Interviewer: The target is thioredoxin from Bacillales, with this sequence: MEAVTTLTALQDRIADSDQLLVYVSHPTCSVCHSLKPQVEEMLTEFPDIEAVAIDSDQVPEIAGAYSIFTVPVVLFFLDGRETLRRARFVPIGELTHQLERLQEMRG

The starting binder is a nanobody: QLQLVESGGGLVQAGGSLRLSCTASGSADDMGWFRQGPGKEREFVASIEVSDGRTYYVDSVKGRFTISRDNAKNTLYLQMNSLKSEDTAVYYCAALQYLPDGDIVHWGKGTRVTVSS

Modelled complex:
Amino acid sequence: MEAVTTLTALQDRIADSDQLLVYVSHPTCSVCHSLKPQVEEMLTEFPDIEAVAIDSDQVPEIAGAYSIFTVPVVLFFLDGRETLRRARFVPIGELTHQLERLQEMRG
Amino acid sequence: QLQLVESGGGLVQAGGSLRLSCTASGSADDMGWFRQGPGKEREFVASIEVSDGRTYYVDSVKGRFTISRDNAKNTLYLQMNSLKSEDTAVYYCAALQYLPDGDIVHWGKGTRVTVSS
Repeated sequence: MEAVTTLTALQDRIADSDQLLVYVSHPTCSVCHSLKPQVEEMLTEFPDIEAVAIDSDQVPEIAGAYSIFTVPVVLFFLDGRETLRRARFVPIGELTHQLERLQEMRG
Repeated sequence: QLQLVESGGGLVQAGGSLRLSCTASGSADDMGWFRQGPGKEREFVASIEVSDGRTYYVDSVKGRFTISRDNAKNTLYLQMNSLKSEDTAVYYCAALQYLPDGDIVHWGKGTRVTVSS
């Protein structure tokens, strides 16, 4: 999963990607450490979804820009618009089903 | 729909204190405060987790601001001490609601805090 290191780089990727998953974390978050590889494994089922990671300690502006209260957060953008948000306790099975439904809506 | 109503804003001299309140119309999961100063982007101020009451603060307010929550009253507080002119902003209460179809952020209308020198 590619890391982005500025808010501008994130916003450019959101604008430039048809489907983008954004993984928000920070280095001292143990839940983030355990969840990230599960998200990466899940993404192998979705070859058309691009994914980036962003560190909320390195890029503190993300909290205000995207309403981040805590970590981890998975954001999903469809054609530049946020369509799904899952925070903290992200059940991978539920996330997978939600992404499958959003794929179906695109047709 | 979850509604959030802030109160407690006003005019205060630098070095002074204010206490903000936010009452939610029902149960919320995580809650927090954001603020937007004149001509600036909205920024995170503080949050408190529903599960264990863990708090997080932006560095500029650490040691001066204290977030707390009364779950029985569905009320969030922000105690602001040692106020500075750069704390001048509209302060927004926000709540995260965990839902099966995706989590939702709810916003209050805001309460204005003005810190004069």

Designer: All structures and binding outcomes here are computed by a model rather than measured.

Interviewer: Numbering sequentially along each chain, the first binder mutation is Ile104Val. What happens?

Designer: The prediction is essentially unchanged. Neither isoleucine nor the smaller valine keeps up a contact with the target, so there seems little to gain or lose. The starting design remains the parent sequence, against which mutants are compared.

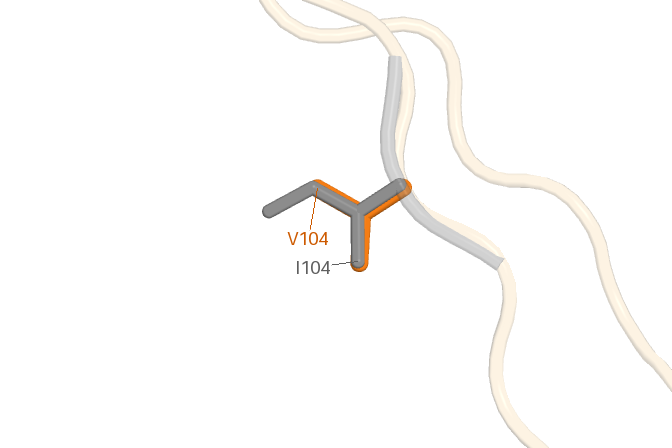
Ile104Val, with the old side chain gray and the new one orange; target residues, blue in close-ups, are too distant to appear here. Here and below, any dashes link polar atoms that lie close in one sampled model; the description keeps to bonds found in a majority of the models.

Interviewer: What about Leu99Tyr with Gly102Leu?

Designer: That mutant comes out far behind in the prediction, with no reliable placement on the target. The binder's Leu99 has no lasting contact, while Gly102 brushes target Leu84, Arg85, Arg86 and Gln98. Leucine may not fit where glycine sits, though either mutation could be responsible.

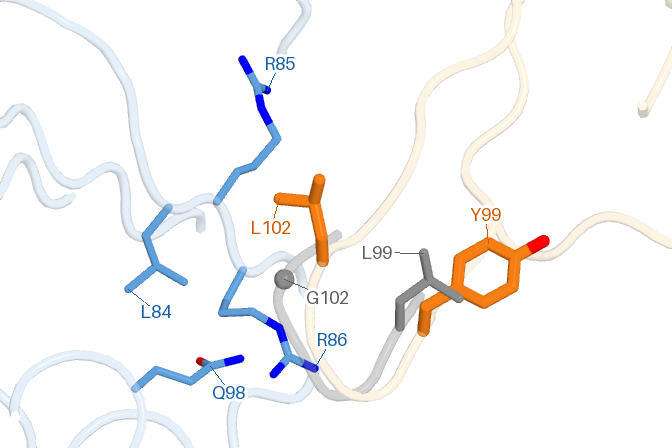
Gly102Leu and Leu99Tyr, with target Leu84, Arg85, Arg86 and Gln98.

Interviewer: And Ser47Ile together with Asp101Glu?

Designer: The modelled interaction gets much weaker. In the parent sequence, Ser47 lies against target Phe69 and hydrogen-bonds to its backbone, while Asp101 forms a salt bridge with target Arg101. Isoleucine has no hydroxyl for that hydrogen bond, and glutamate keeps the charge but reaches farther. Either might matter, and the mutant's structure is too uncertain to say which.

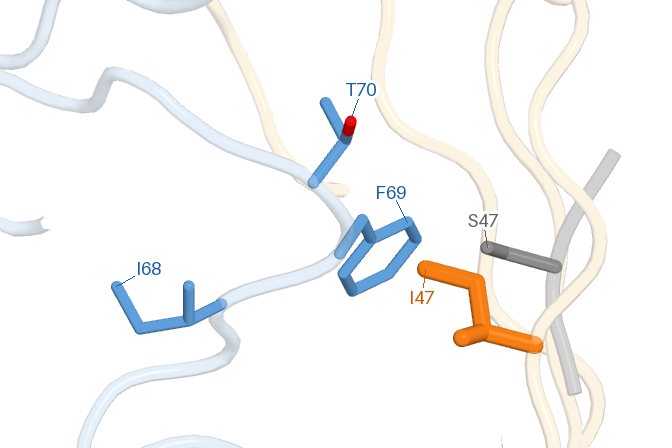
Ser47Ile, with target Ile68, Phe69 and Thr70.

Interviewer: How do Asp101Trp and Asp103Trp fare as a pair?

Designer: They are predicted to bind far more weakly, and no dependable complex emerges. The binder's Asp103 normally pairs backbone to backbone with target Arg85, rests against Arg85 and Arg86, forms a salt bridge with Arg86 and hydrogen-bonds to the Ala87 backbone. Replacing both aspartates with bulky, neutral rings probably spoils the match to this arginine-rich surface.

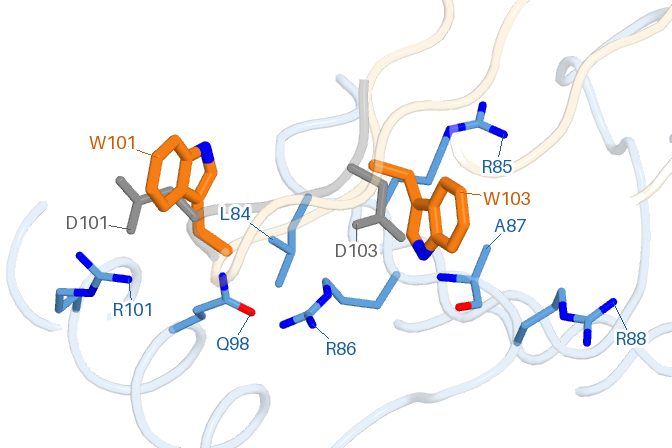
Asp101Trp and Asp103Trp overlaid on the parent's pose, with target residues including Arg85, Arg86, Ala87 and Arg101.

Interviewer: What do Ala95Gln and Val105Gln do?

Designer: They put the mutant well behind in the prediction, without a settled binding position. The binder's Val105 nestles against target Ser67, Phe69 and Arg85, and Ala95 just grazes Phe69. Longer, polar side chains may be unwelcome around that aromatic ring, but the two effects cannot be separated.

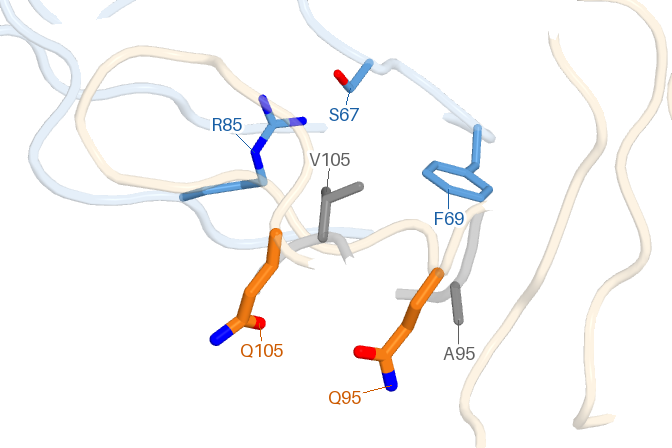
Ala95Gln and Val105Gln overlaid on the parent's pose, with target Ser67, Phe69 and Arg85.

Interviewer: And Ser47Tyr plus Asp101Trp?

Designer: Predicted binding is much weaker. The binder's Tyr47 touches target Phe69 and Thr70 but lacks serine's hydrogen bond. Its Trp101 makes a backbone hydrogen bond to target Gln98, while the salt bridge to Arg101 is gone. The new contacts apparently fail to replace the old ones.

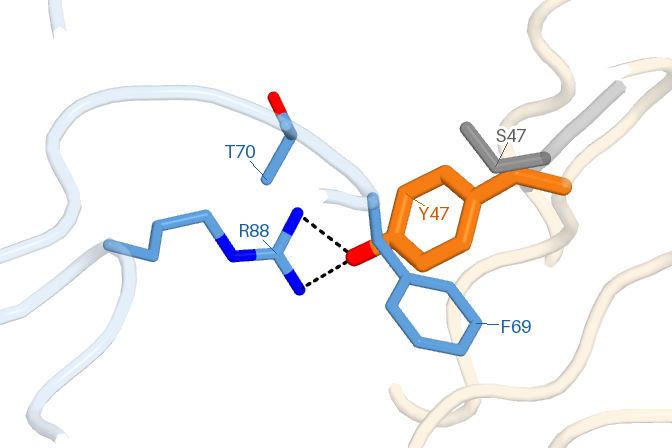
Ser47Tyr, with target Phe69, Thr70 and Arg88.

Interviewer: What happens with Asp30Leu?

Designer: It comes out about level in the prediction. The binder's Asp30 only skims target Phe69 and Arg88, whereas leucine settles against Phe69 and Thr70. That added packing brings no clear benefit, so the parent sequence is still the starting design.

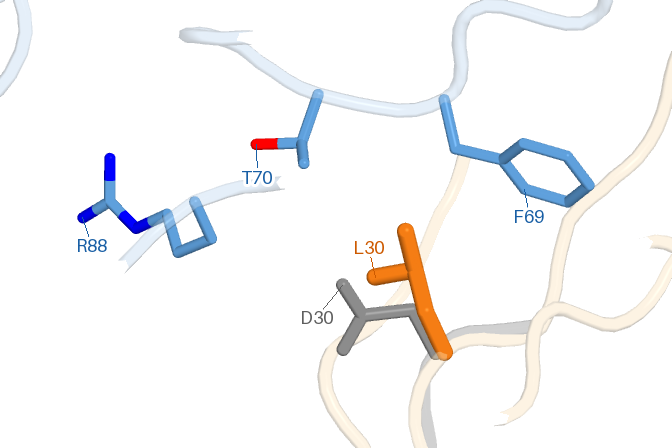
Asp30Leu, with target Phe69, Thr70 and Arg88.

Interviewer: How about Asp30Phe with Ser51Gly?

Designer: This mutant comes out far ahead in the prediction and becomes the parent sequence. The binder's Phe30 lies against target Phe69 and Thr70, while Gly51 gives up serine's faint contact with target Arg88. Elsewhere, binder Tyr56 gains a hydrogen bond to Thr70, and binder Glu49 loses its salt bridge to Arg88. A broad aromatic ring plausibly suits this patch, but this pair alone cannot assign the credit.

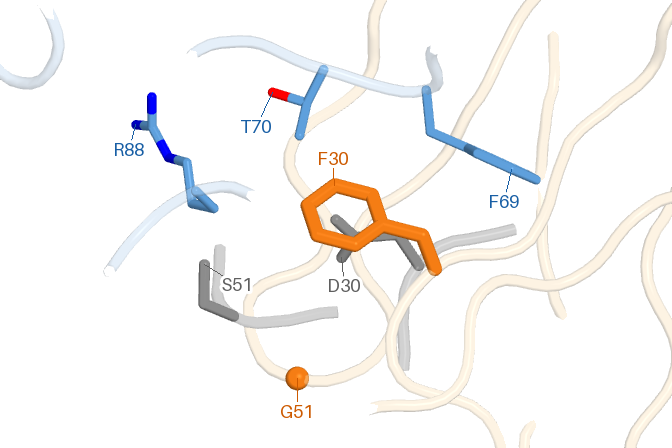
Asp30Phe and Ser51Gly, with target Phe69, Thr70 and Arg88.

Interviewer: What does Phe30Asp do, with Gly51 kept?

Designer: The modelled interaction gets much weaker. Binder Asp30 and Glu49 both form salt bridges with target Arg88, and binder Tyr98 also leans on it. However, position 30 no longer covers target Phe69 and Thr70, and binder Tyr56 lets go of Thr70. This isolates Phe30 as important in this background and suggests that its packing is worth more than the charge pairing. Phe30 stays.

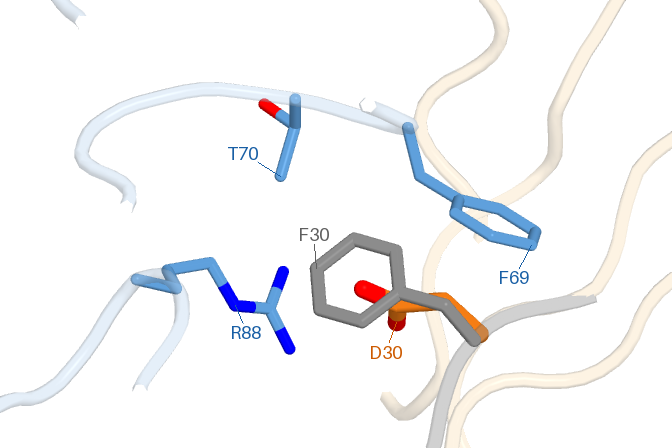
Phe30Asp, with target Phe69, Thr70 and Arg88.

Interviewer: And Ser47Met?

Designer: It is predicted to bind more weakly. Methionine still touches target Phe69 but loses the hydrogen bond to its backbone, and binder Tyr56 loses its hold on target Thr70. Serine's small size and hydroxyl may both help this region fit together.

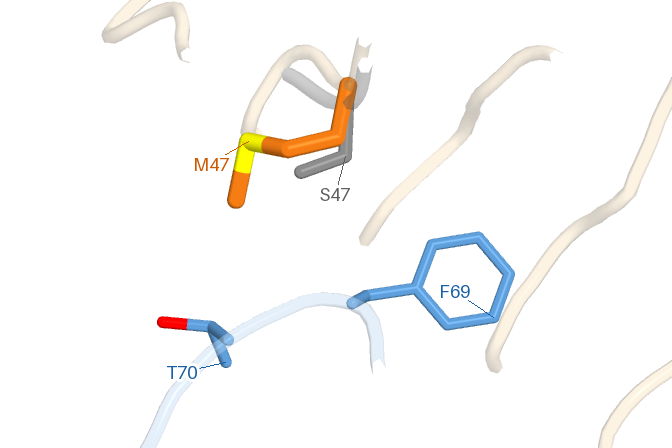
Ser47Met, with target Phe69 and Thr70.

Interviewer: Where does Gly32Tyr with Gly102Pro land?

Designer: Far behind in the prediction, with no trustworthy pose. Both binder glycines lightly touch the target, Gly32 at Phe69 and Gly102 along Leu84 to Arg86 and at Gln98. Tyrosine could crowd the interface, or proline could distort the loop by restricting its backbone.

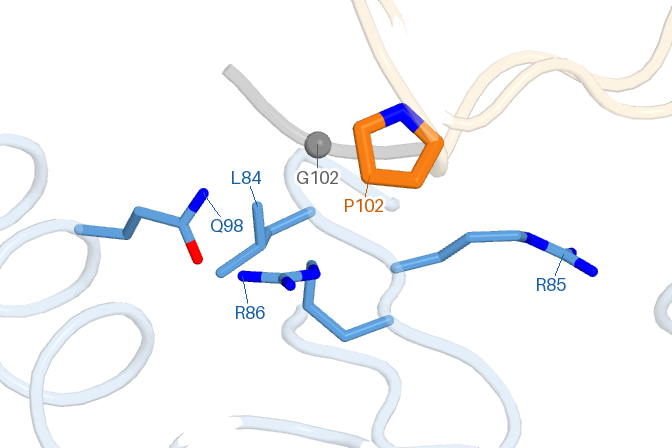
Gly102Pro overlaid on the parent's pose, with target Leu84, Arg85, Arg86 and Gln98.

Interviewer: What about Leu96Glu?

Designer: The modelled interaction becomes far weaker. Glutamate still lies against target Phe69, as leucine does, but placing a charge against a nonpolar ring probably carries a cost in lost hydration. Binder Tyr56 also loses its hydrogen bond to target Thr70, and the returning salt bridge from binder Glu49 to target Arg88 does not compensate.

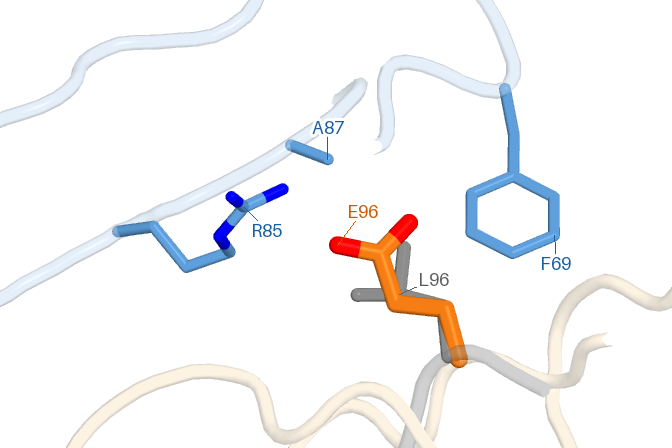
Leu96Glu, with target Phe69, Arg85 and Ala87.

Interviewer: How do Phe30Met and Arg54Lys compare with the parent sequence?

Designer: They roughly tie in the prediction, so neither is carried forward. Methionine keeps the packing against target Phe69 and Thr70. Binder Arg54 sits near the like-charged target Arg88, whereas Lys54 has no persistent contact. Binder Phe44 now reaches Phe69 and Glu49 regains its salt bridge, while Tyr56 loses its hydrogen bond. These shifts may cancel, and in this combination position 30 need not be aromatic.

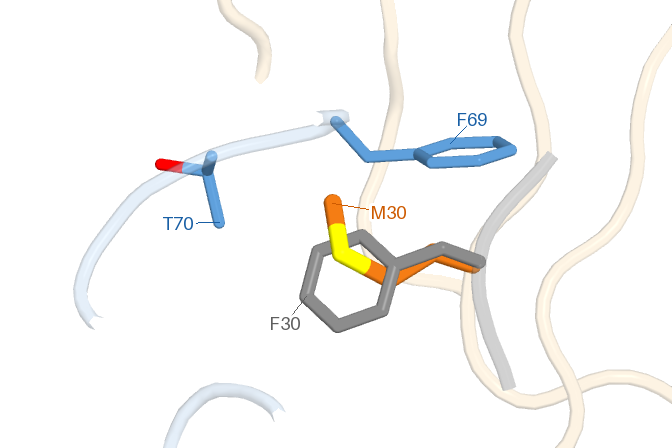
Phe30Met, with target Phe69 and Thr70.

Interviewer: And Asp52Gly?

Designer: It is predicted to bind more tightly, and Gly52 joins Phe30 and Gly51 in the parent sequence. Neither aspartate nor glycine has a stable contact with the target here, so the contacts do not explain the gain. Added loop flexibility or the removal of a charge might contribute.

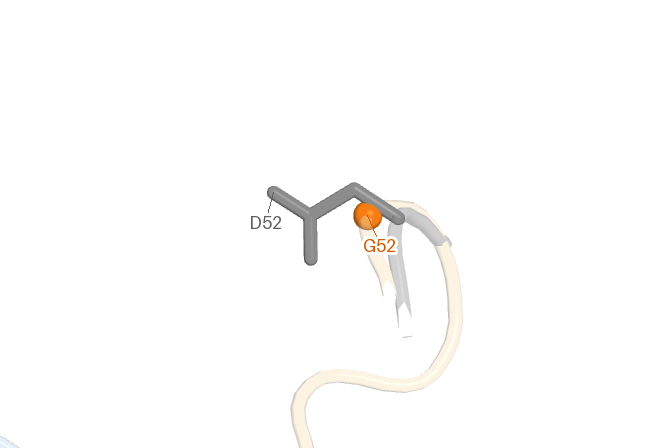
Asp52Gly, with no target residue near enough to be drawn.

Interviewer: What happens with Ser47Phe?

Designer: The mutant falls far behind in the prediction and cannot be placed with confidence. Phenylalanine cannot make serine's hydrogen bond to the target's Phe69 backbone, and it needs much more room. Its rigid ring may be harder to accommodate than flexible methionine, which costs less.

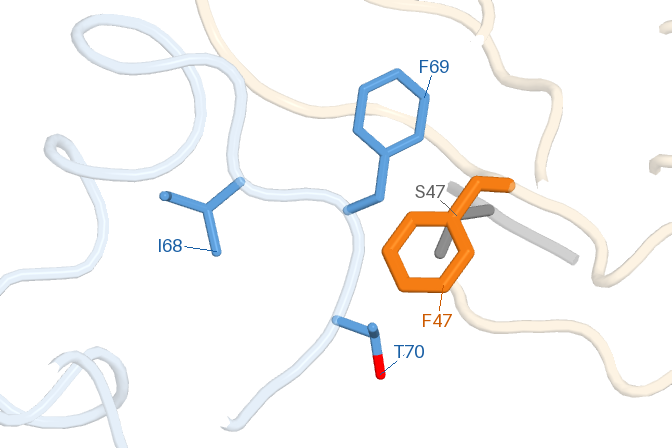
Ser47Phe, with target Ile68, Phe69 and Thr70.

Interviewer: And Gly32Arg combined with Tyr56His?

Designer: Modelled binding is much weaker, and the arrangement of the complex is uncertain. Arginine puts a long, charged side chain where glycine only brushes target Phe69. Histidine may fail to reproduce tyrosine's packing and hydrogen bond with target Thr70. Either could account for the loss.

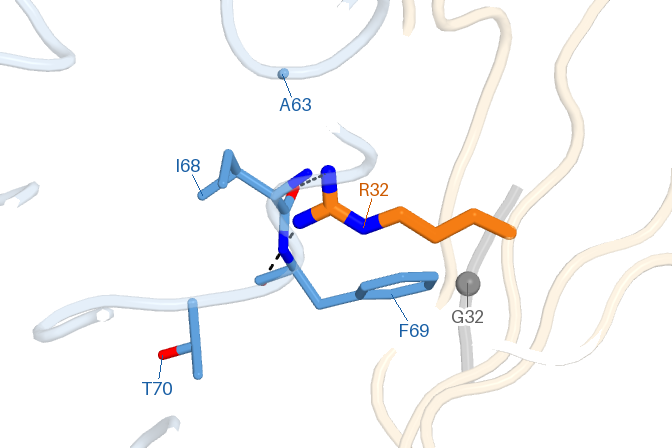
Gly32Arg, with target Ala63, Ile68, Phe69 and Thr70.

Interviewer: How does Ala94Leu fare?

Designer: It is predicted to bind far more weakly, with no convincing pose. The binder's Ala94 sets its methyl group against target Phe69. Leucine is also nonpolar, so the likely problem is size: there may be no room for more.

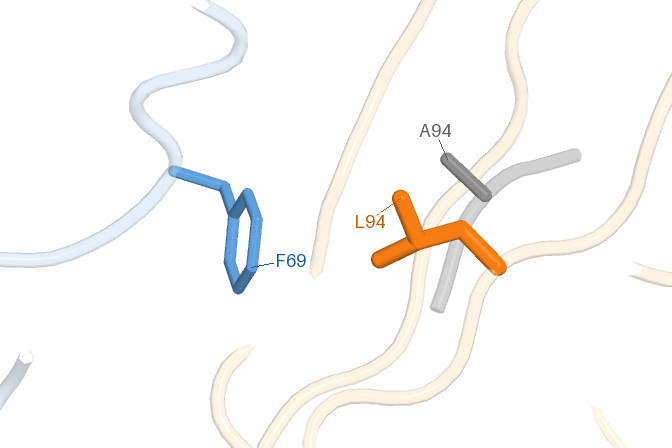
Ala94Leu, with target Phe69.

Interviewer: What about Gly32Tyr with Asp103Tyr?

Designer: That pair comes out far behind in the prediction, leaving the binding position unresolved. Tyrosine at binder position 103 cannot keep the salt bridge to target Arg86, and at 32 it may crowd target Phe69. Neither mutation appears alone, so their shares are unknown.

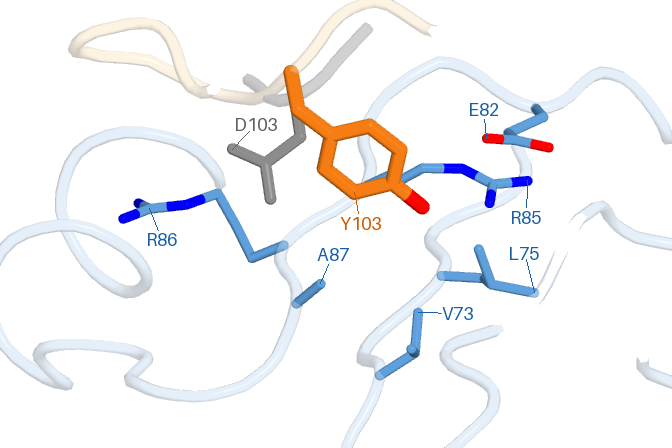
Asp103Tyr overlaid on the parent's pose, with target residues including Arg85, Arg86 and Ala87.

Interviewer: Which design is best overall?

Designer: The one carrying Asp30Phe, Ser51Gly and Asp52Gly. It is predicted to bind far more tightly than the start, with a confidently modelled interface.

Its sequence is: QLQLVESGGGLVQAGGSLRLSCTASGSADFMGWFRQGPGKEREFVASIEVGGGRTYYVDSVKGRFTISRDNAKNTLYLQMNSLKSEDTAVYYCAALQYLPDGDIVHWGKGTRVTVSS

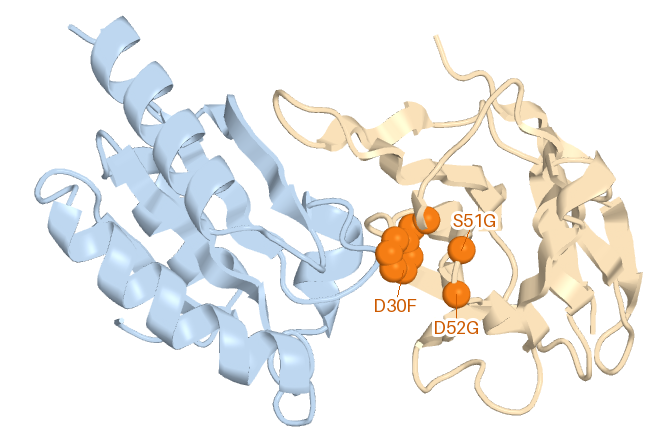
The final complex, with the target pale blue, the binder pale orange and the side chains that differ from the start as orange spheres.

Interviewer: So what does this target want from a binder?

Designer: The predictions favor a close, largely nonpolar fit around target Phe69, supplied by binder Phe30, Phe34, Ala94, Leu96 and Val105. Position 30 does well with phenylalanine, and methionine is comparable alongside Lys54, though leucine brings no gain in the starting background. Position 47 favors serine, which hydrogen-bonds to the Phe69 backbone, 94 favors small alanine over leucine, and 96 favors leucine over a charge. Nearby, binder Tyr56 meets target Thr70, although its hydrogen bond appears dispensable.

Along the target's arginine-rich surface, the predictions favor keeping binder Asp103 against Arg85 to Ala87 and binder Asp101 opposite Arg101. They also favor leaving glycine at binder positions 32 and 102, though the evidence for all four positions comes from paired mutations. Away from direct contact, glycine is preferred to aspartate at 52.

The changes to avoid, on these predictions, are extra bulk at 47 or 94, a negative charge beside Phe69, aromatic replacements for the aspartates at 101 and 103, and giving up packing around Phe69 in exchange for salt bridges to target Arg88.